Researcher: What surface does this antibody Fv cover on the bacterial ribosomal protein eL8/eL30/eS12/Gadd45 domain-containing protein?

The target is: MYGKEIHTVNLDIKTETLVGFALKAGQVVRGFDAVRHAAERNSLSLILIKEEISENSEQKLKRTLKNMNIPICKIKKNRDWKLTWGIETHKILGILKGNLGSSIVKNINAGV

The starting design is: VH: EVQLVESGGGLVQPGGSLRLSCAASEFISDDDLMSWVRQAPGKGLEWVSVIYEETIIEYADSVKGRFTISRDSSKNTLYLQMNSLRAEDTAVYYCARWDLSGEGHYWGQGTLVTVSS VL: DIQMTQPPSPLFASVGDRVTITCRASQSVGIFLAWYQQKPGKAPKLLIYKTSNLKSGVPSRFSGSGSETEFTLTISSLQPDDFATYYCQQLFDLRSTFGQGTKVEIK

Predicted starting complex, target first:
């Protein structure tokens, strides 16, 4: 349920690496508009947001996804997305459905 | 300690086929990234292929369409089926296992493949 | 594919020298870079993973630094056992490519 409280997580090394693989494979969309578009097409396994995302952006995301059942994880700010994945400006990522996406979701769930 | 032992190398003519095997001494988890890396005589390391969770597979462009990676978890074995072999495929082929956590990196000792008339 | 570029071989050095080997990626690989040492007739040995983490059992004279597209392996005081070939490998992509290697030879 997208209406669940968004949990803040610290990704383990394995999940961090899998997200990197998905990025290189073109299986990650970046930014609010791309994530919204993919969500509307039911193409997302998971949404990742930075802990330091603005309150306005977070509320806009919650309103936009209100009727959709897509897991959302907030990533602790001790994770530098530029150094980890080469992502400079975006604070929202959408993981597309697929084998890598399923693996990422599985590993986040096992780590809760 | 995990030991990886490659086998199936040898001398083959251009256009021929070989199947390499990599036997592991301990169970190889679905979470392990298994790969083949080759090294031509006197040259550097070249990544060839990788498999993760049986269905997530990639190949170097130089071998795609000719080589097939697979694994048999019941036998703790990784395979590389090499078809349409060329002289440029001559190399020592290493089997490698990487724990995605970054702490378990294991290499076999390699098996030599020579493609020559 | 992500191309990894290392300086031309060989790199000549003497025991006691500070040796610096660079590795450049054609696009960002974040921090997902490993360094290996290889001696003739042997499989590569992992030295450093995730840019700067020293593998257990590797001497502390080895260190790694960098991020994104530029990475460095440093040997603070070269020992006789350190004459070998060194490779970088990016692990950001499943297609995990290597640099061409840098051979460290006695001066």
């Amino acid at each position: 349920m997208y209406g669940k409280e968004i949990h803040t997580v610290n990704l383990d090394i394995k999940t961090e690496t899998l997200v990197g693989f998905a990025l290189k494979a073109g299986q990650v969309v970046r930014g609010f508009d791309a994530v919204r578009h993919a969500a509307e097409r039911n193409s997302l396994s998971l949404i990742l947001i930075k802990e330091e995302i603005s309150e306005n952006s977070e509320q806009k995301l919650k309103r936009t996804l209100k009727n959709m059942n897509i897991p959302i994880c907030k990533i602790k700010k001790n994770r530098d997305w530029k150094l980890t994945w080469g992502i400079e400006t975006h604070k929202i990522l959408g993981i597309l459905k697929g084998n890598l996406g399923s693996s990422i979701v599985k590993n986040i769930n096992a780590g809760v | 300690e995990v030991q990886l032992v490659e086998s199936g190398g040898g001398l083959v003519q251009p256009g021929g086929s070989l199947r390499l095997s990599c036997a592991a001494s301990e169970f190889i988890s679905d979470d392990d990234l298994m790969s083949w890396v080759r090294q031509a005589p006197g040259k550097g390391l070249e990544w060839v292929s990788v498999i993760y969770e049986e269905t997530i597979i990639e190949y170097a462009d130089s071998v795609k369409g000719r080589f097939t990676i697979s694994r048999d978890s019941s036998k703790n074995t990784l395979y590389l089926q090499m078809n349409s072999l060329r002289a440029e495929d001559t190399a020592v082929y290493y089997c490698a296992r990487w724990d995605l956590s970054g702490e378990g990196h294991y290499w076999g000792q390699g098996t030599l493949v020579t493609v020559s008339s | 594919d992500i191309q990894m570029t290392q300086p031309p071989s060989p790199l000549f050095a003497s025991v006691g020298d500070r040796v610096t080997i660079t590795c450049r990626a054609s696009q960002s690989v974040g921090i997902f870079l490993a360094w290996y040492q290889q001696k003739p007739g042997k499989a590569p040995k992992l030295l450093i993973y995730k840019t700067s983490n020293l593998k257990s059992g590797v001497p502390s004279r080895f260190s790694g630094s960098g991020s994104e597209t530029e990475f460095t392996l440093t040997i603070s005081s070269l020992q006789p056992d350190d004459f070998a070939t060194y490779y970088c490998q990016q692990l950001f992509d499943l297609r995990s490519t290597f640099g061409q290697g840098t051979k460290v030879e006695i001066k």

Modeller: A largely helical surface, with greasy target residues such as L18, F21 and L83 among charged ones such as K14, E16 and K24. Every structure here is predicted, and every binding outcome is inferred from those structures rather than measured. Numbering runs sequentially along each chain, without an antibody scheme.

Researcher: What's the likely effect of light-chain N53S?

Modeller: Likely no real change. Neither asparagine nor serine makes lasting contact with the target from this CDR-L2 position, and the start remains the working design.

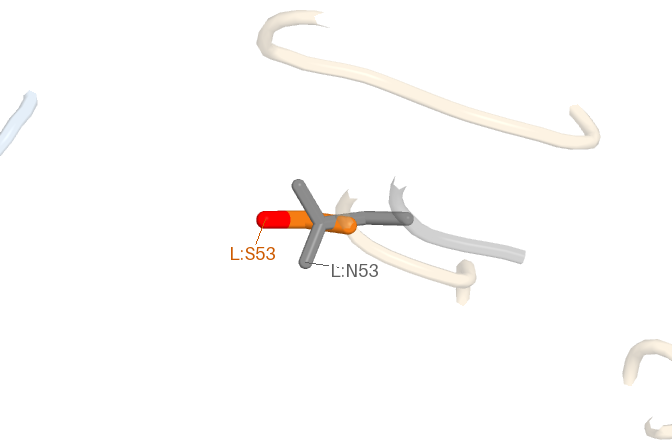
Light-chain N53S, with the old side chain gray and the new one orange; target residues, blue in close-ups, are too distant to appear. Throughout, dashed lines are the polar contacts of just the one model drawn; some don't hold up in repeat predictions, and the text doesn't count them.

Researcher: Does heavy-chain L100I weaken binding?

Modeller: Yes, it is predicted to. This CDR-H3 leucine rests against target K14 and F21, while the mutant cannot be placed reliably. Isoleucine is similarly greasy but branches nearer the backbone, so shape may matter. Leucine stays.

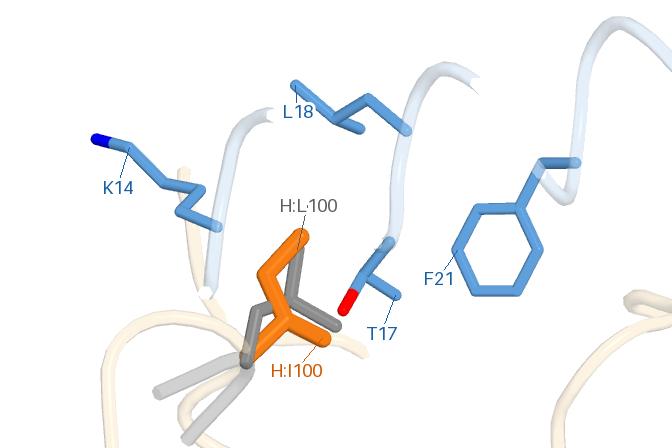
Heavy-chain L100I beside target K14, T17, L18 and F21.

Researcher: If we make heavy-chain E53Q, W98F and G104T with light-chain I31R, do we lose affinity?

Modeller: Yes, predicted affinity falls sharply, and the swaps are dropped. Heavy-chain E53 had hydrogen-bonded to target S103 and formed a salt bridge with K106, which neutral glutamine cannot do. Light-chain I31 had held target L83, while the other two positions lacked steady contacts. No dependable pose emerges, and no single swap can be blamed.

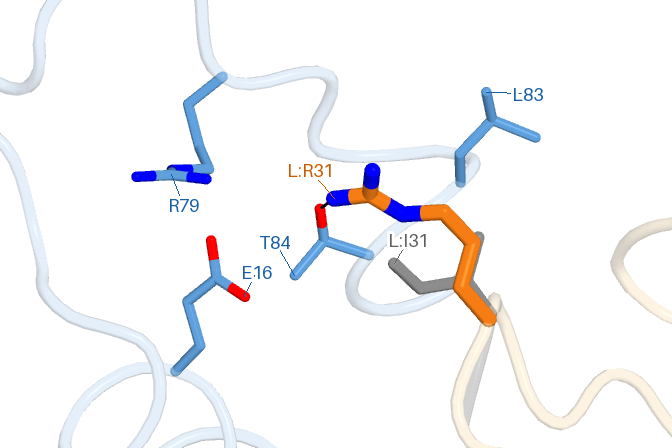
Light-chain I31R near target E16, R79, L83 and T84.

Researcher: If heavy-chain L100G and light-chain I31T, F92M and L94Y went in, would the complex be more or less stable?

Modeller: Much less stable in the prediction, so none is kept. In light-chain CDR-L3, F92 had lain against target G20, K24 and W85, and L94 against F21. The other swaps trim side chains that met target K14, F21 and L83. Disturbing so much packing may be costly, but the new arrangement is uncertain.

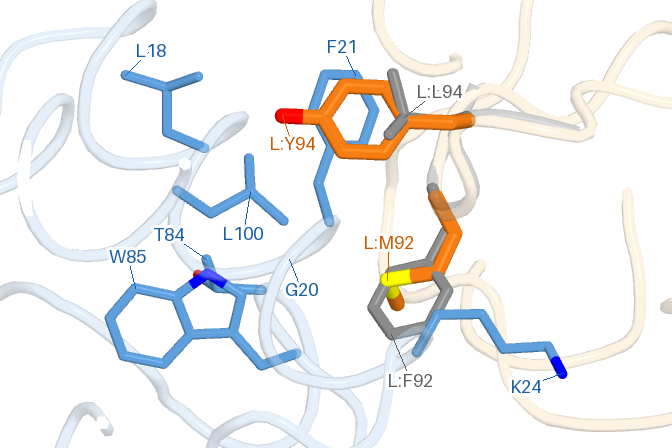
Light-chain F92M and L94Y, laid onto the earlier pose, near target G20, F21, K24 and W85.

Researcher: Is the heavy-chain E103Q mutant a poorer binder than the working design?

Modeller: No, it is predicted to bind better, and it becomes the working design. Neither residue touches the target steadily from this CDR-H3 position, so contacts don't explain the gain. Removing a negative charge might help indirectly.

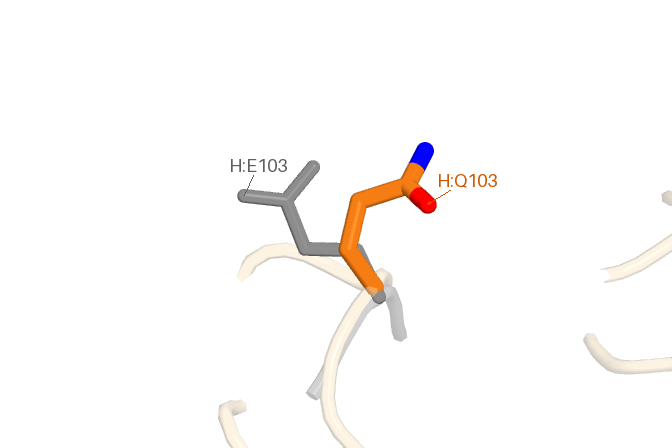
Heavy-chain E103Q, with no target residue near enough to draw.

Researcher: Is complex formation favoured or disfavoured by heavy-chain Y52F, I56T and L100F with light-chain G30L?

Modeller: Disfavoured, by the prediction. Heavy-chain F52 adds target K14 to its L18 contact, heavy-chain F100 reaches beyond target K14 to T17 and F21, and light-chain L30 settles against target W85 and G86. Heavy-chain T56 lets go of target N99, though its neighbour T55 gains a backbone hydrogen bond there. Meanwhile, light-chain I31 loses its packing and backbone bond with target L83, and light-chain F32 leaves target E16. Those losses may outweigh the added packing, and the mutant is set aside.

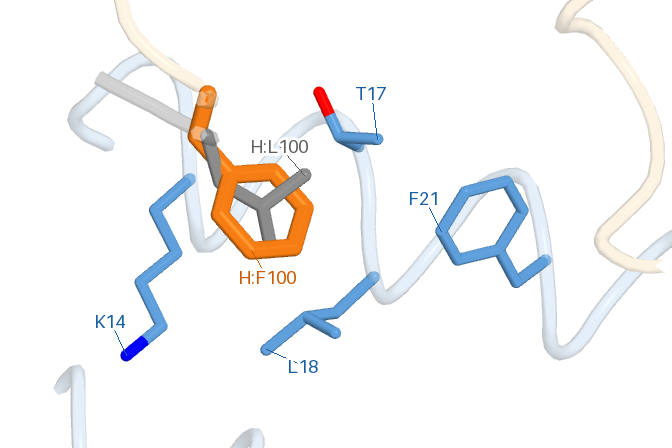
Heavy-chain L100F beside target K14, T17, L18 and F21.

Researcher: What's the likely effect of heavy-chain I56L and L100Q with light-chain F32A and L94F?

Modeller: Likely a large loss in binding, so the working design stands. All the replaced residues lay against the target, including heavy-chain I56 on target N99 and L100, and light-chain F32 on target E16, T17 and T84. Alanine cannot fill that ring's space, but with several swaps and no trustworthy pose, the cause stays open.

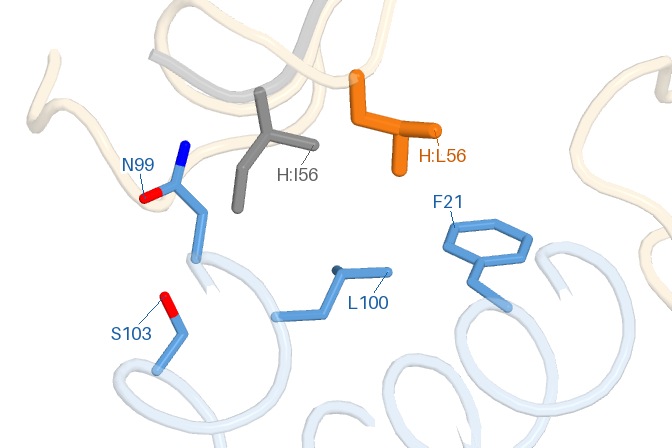
Heavy-chain I56L near target F21, N99, L100 and S103.

Researcher: Does heavy-chain S101Y weaken binding?

Modeller: Yes, predicted binding is far weaker. This CDR-H3 serine only grazes target I13, whereas tyrosine hydrogen-bonds to target D12 and presses against D12 and K14. Heavy-chain T55 also gains a hydrogen bond to target N99. Yet light-chain F32 and E68 lose packing against target E16 and K82, and light-chain D93 loses its salt bridge to target K24. The bulky ring may shift the whole Fv, and serine stays.

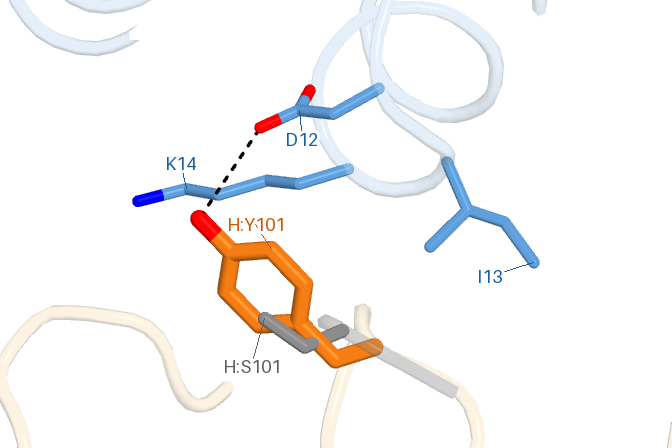
Heavy-chain S101Y beside target D12, I13 and K14.

Researcher: If we make heavy-chain L100N, do we lose affinity?

Modeller: Yes, computed affinity drops steeply, and leucine is retained. It lies against target K14 in the working design, while the mutant finds no convincing placement. A polar amide probably substitutes poorly for a well-fitted hydrocarbon beside lysine's long carbon chain.

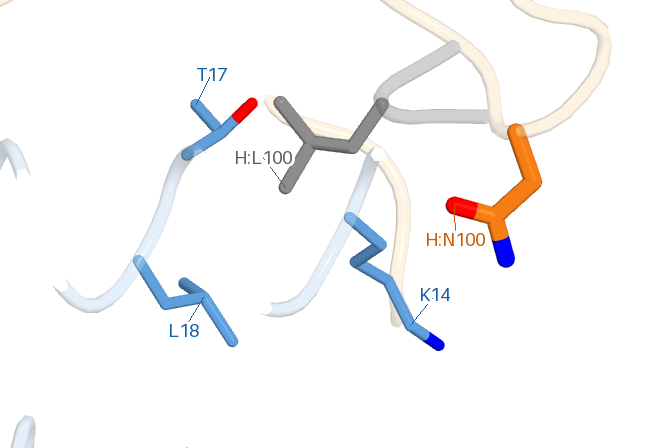
Heavy-chain L100N, laid onto the earlier pose, near target K14, T17 and L18.

Researcher: With heavy-chain E53Q, W98Q and H105N plus light-chain I31R, would the complex be more or less stable?

Modeller: Far less stable, as modelled, and nothing carries forward. In the working design, heavy-chain W98 now rests on target T17 and F21, while heavy-chain H105 has no steady partner. The mutant gives up that tryptophan ring and the charge facing target K106, and alters the residue on target L83. Its pose is too uncertain to show which matters.

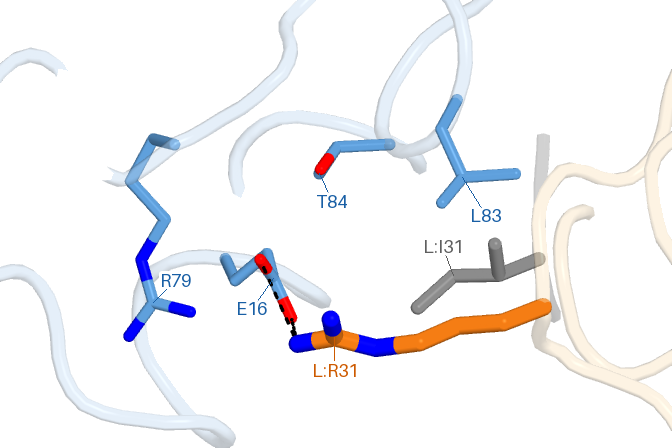
Light-chain I31R with target E16, R79, L83 and T84.

Researcher: Is the mutant with only light-chain I31R a poorer binder than the working design?

Modeller: Yes, it is expected to bind less well and is dropped. Arginine keeps this CDR-L1 position's packing and backbone hydrogen bond with target L83, so local contacts don't explain the loss. Light-chain E68 comes near target E88, however, and those negative charges may repel.

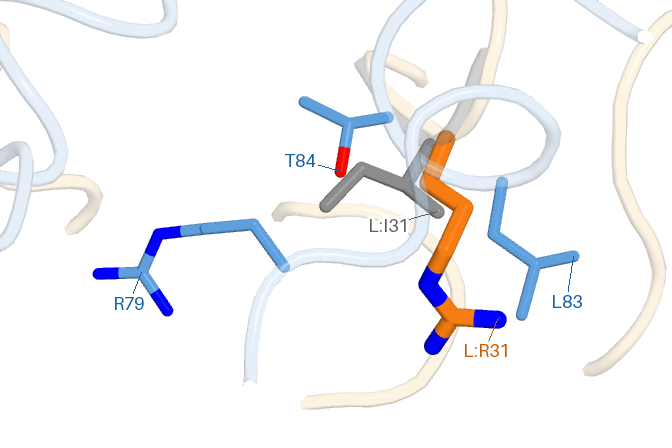
Light-chain I31R beside target R79, L83 and T84.

Researcher: Is complex formation favoured or disfavoured by light-chain L94S?

Modeller: Disfavoured in the prediction, so leucine remains. Serine still touches target F21, but heavy-chain E53 loses its salt bridge to target K106, and heavy-chain I56 leaves target N99 and L100. Leucine's greasy bulk may help seat the neighbouring CDR-H2 loop.

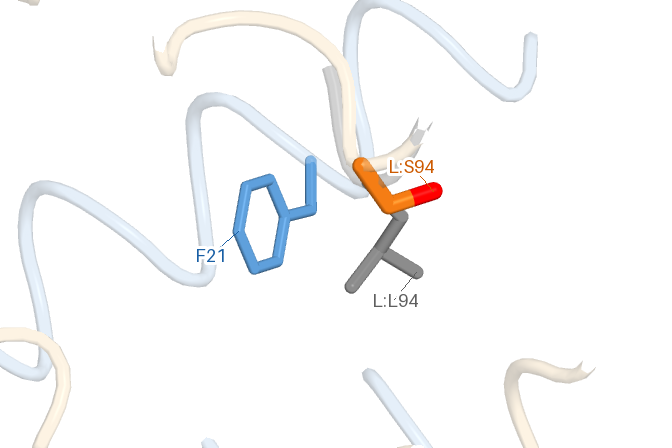
Light-chain L94S beside target F21.

Researcher: What's the likely effect of light-chain I31Y?

Modeller: Likely a large gain in binding, making this the working design. Tyrosine preserves the packing and backbone bond with target L83, adds packing against target I13 and T84, and hydrogen-bonds to target E16, which loses its salt bridge with light-chain K50. A broad ring tipped with a hydroxyl seems to suit this partly greasy, partly polar patch better than isoleucine or flexible, charged arginine.

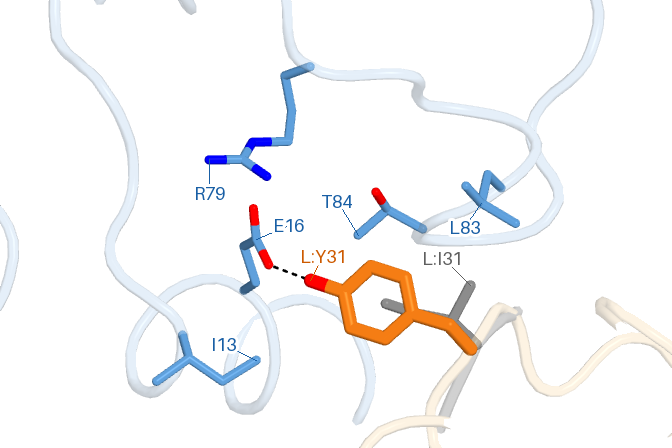
Light-chain I31Y among target I13, E16, R79, L83 and T84.

Researcher: Does light-chain D93S weaken binding?

Modeller: No, predicted binding looks about the same, and aspartate stays. Serine in this CDR-L3 position still lies against target K24 but gives up the salt bridge, while heavy-chain D30 gains a backbone hydrogen bond to target K14. The bridge may be worth little, or the new bond may compensate.

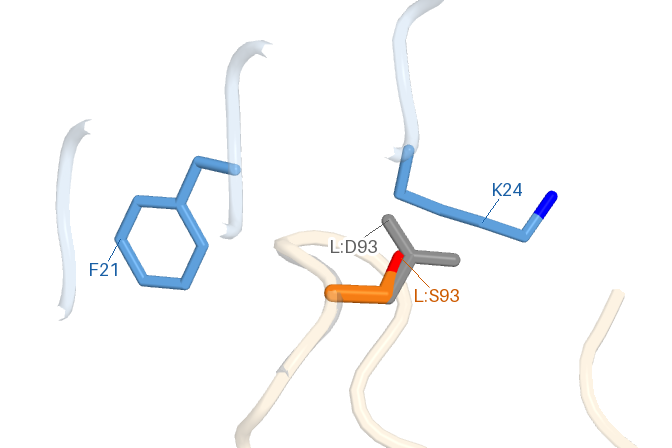
Light-chain D93S near target F21 and K24.

Researcher: If we make heavy-chain Y52F, W98R and G102T with light-chain N53S, do we lose affinity?

Modeller: No, we gain predicted affinity, and all these swaps carry forward. Without the hydroxyl, heavy-chain F52 loses a hydrogen bond to target K14 but stays against L18. Heavy-chain R98 only brushes target T17 and F21, where tryptophan had packed, and the other two positions make no steady contact before or after. Heavy-chain D30 gains a backbone bond to target K14, while light-chain Y31 leaves target I13. These contacts don't readily explain the gain, and no single swap earns the credit.

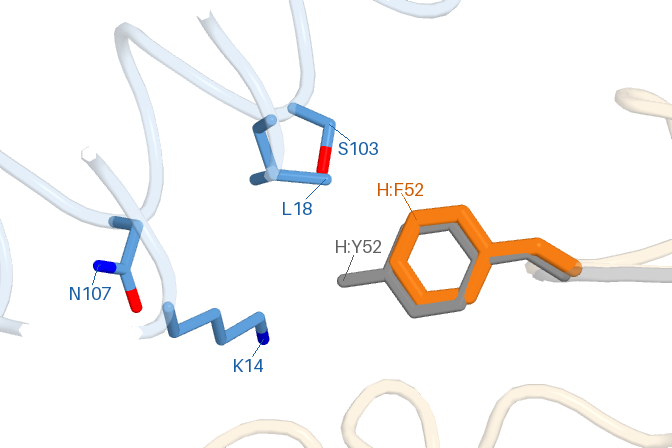
Heavy-chain Y52F near target K14, L18, S103 and N107.

Researcher: Which design comes out best overall?

Modeller: That mutant, which is predicted to bind far better than the start, with a confidently modelled interface. It carries heavy-chain Y52F, W98R, G102T and E103Q, and light-chain I31Y and N53S.

Its sequence is: VH: EVQLVESGGGLVQPGGSLRLSCAASEFISDDDLMSWVRQAPGKGLEWVSVIFEETIIEYADSVKGRFTISRDSSKNTLYLQMNSLRAEDTAVYYCARRDLSTQGHYWGQGTLVTVSS VL: DIQMTQPPSPLFASVGDRVTITCRASQSVGYFLAWYQQKPGKAPKLLIYKTSSLKSGVPSRFSGSGSETEFTLTISSLQPDDFATYYCQQLFDLRSTFGQGTKVEIK

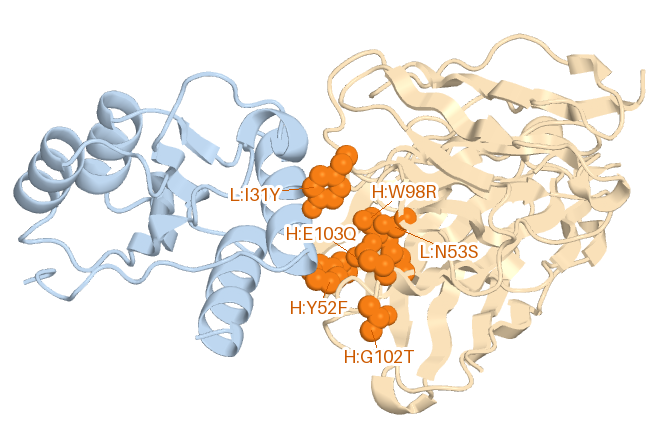
The whole final complex, with the target pale blue, the binder pale orange and side chains that differ from the start as orange spheres.

Researcher: What does this target want from a binder?

Modeller: The predictions favour fitted hydrophobic packing supported by polar partners. The clearest preferences are tyrosine at light-chain 31, joining target E16, L83 and T84, and leucines at heavy-chain 100 and light-chain 94, against target K14 and F21 respectively. Light-chain F32 and F92 and heavy-chain L33, F52 and I56 supply further packing, while acidic heavy-chain D31 and E53 and light-chain E68 pair with target K14, K106 and K82, though no mutant isolates their worth. Glutamine is favoured over glutamate at heavy-chain 103.

The predictions disfavour isoleucine or asparagine at heavy-chain 100, tyrosine at heavy-chain 101, arginine at light-chain 31 and serine at light-chain 94. They also caution against bulk that wins contacts locally while loosening the light chain's hold elsewhere.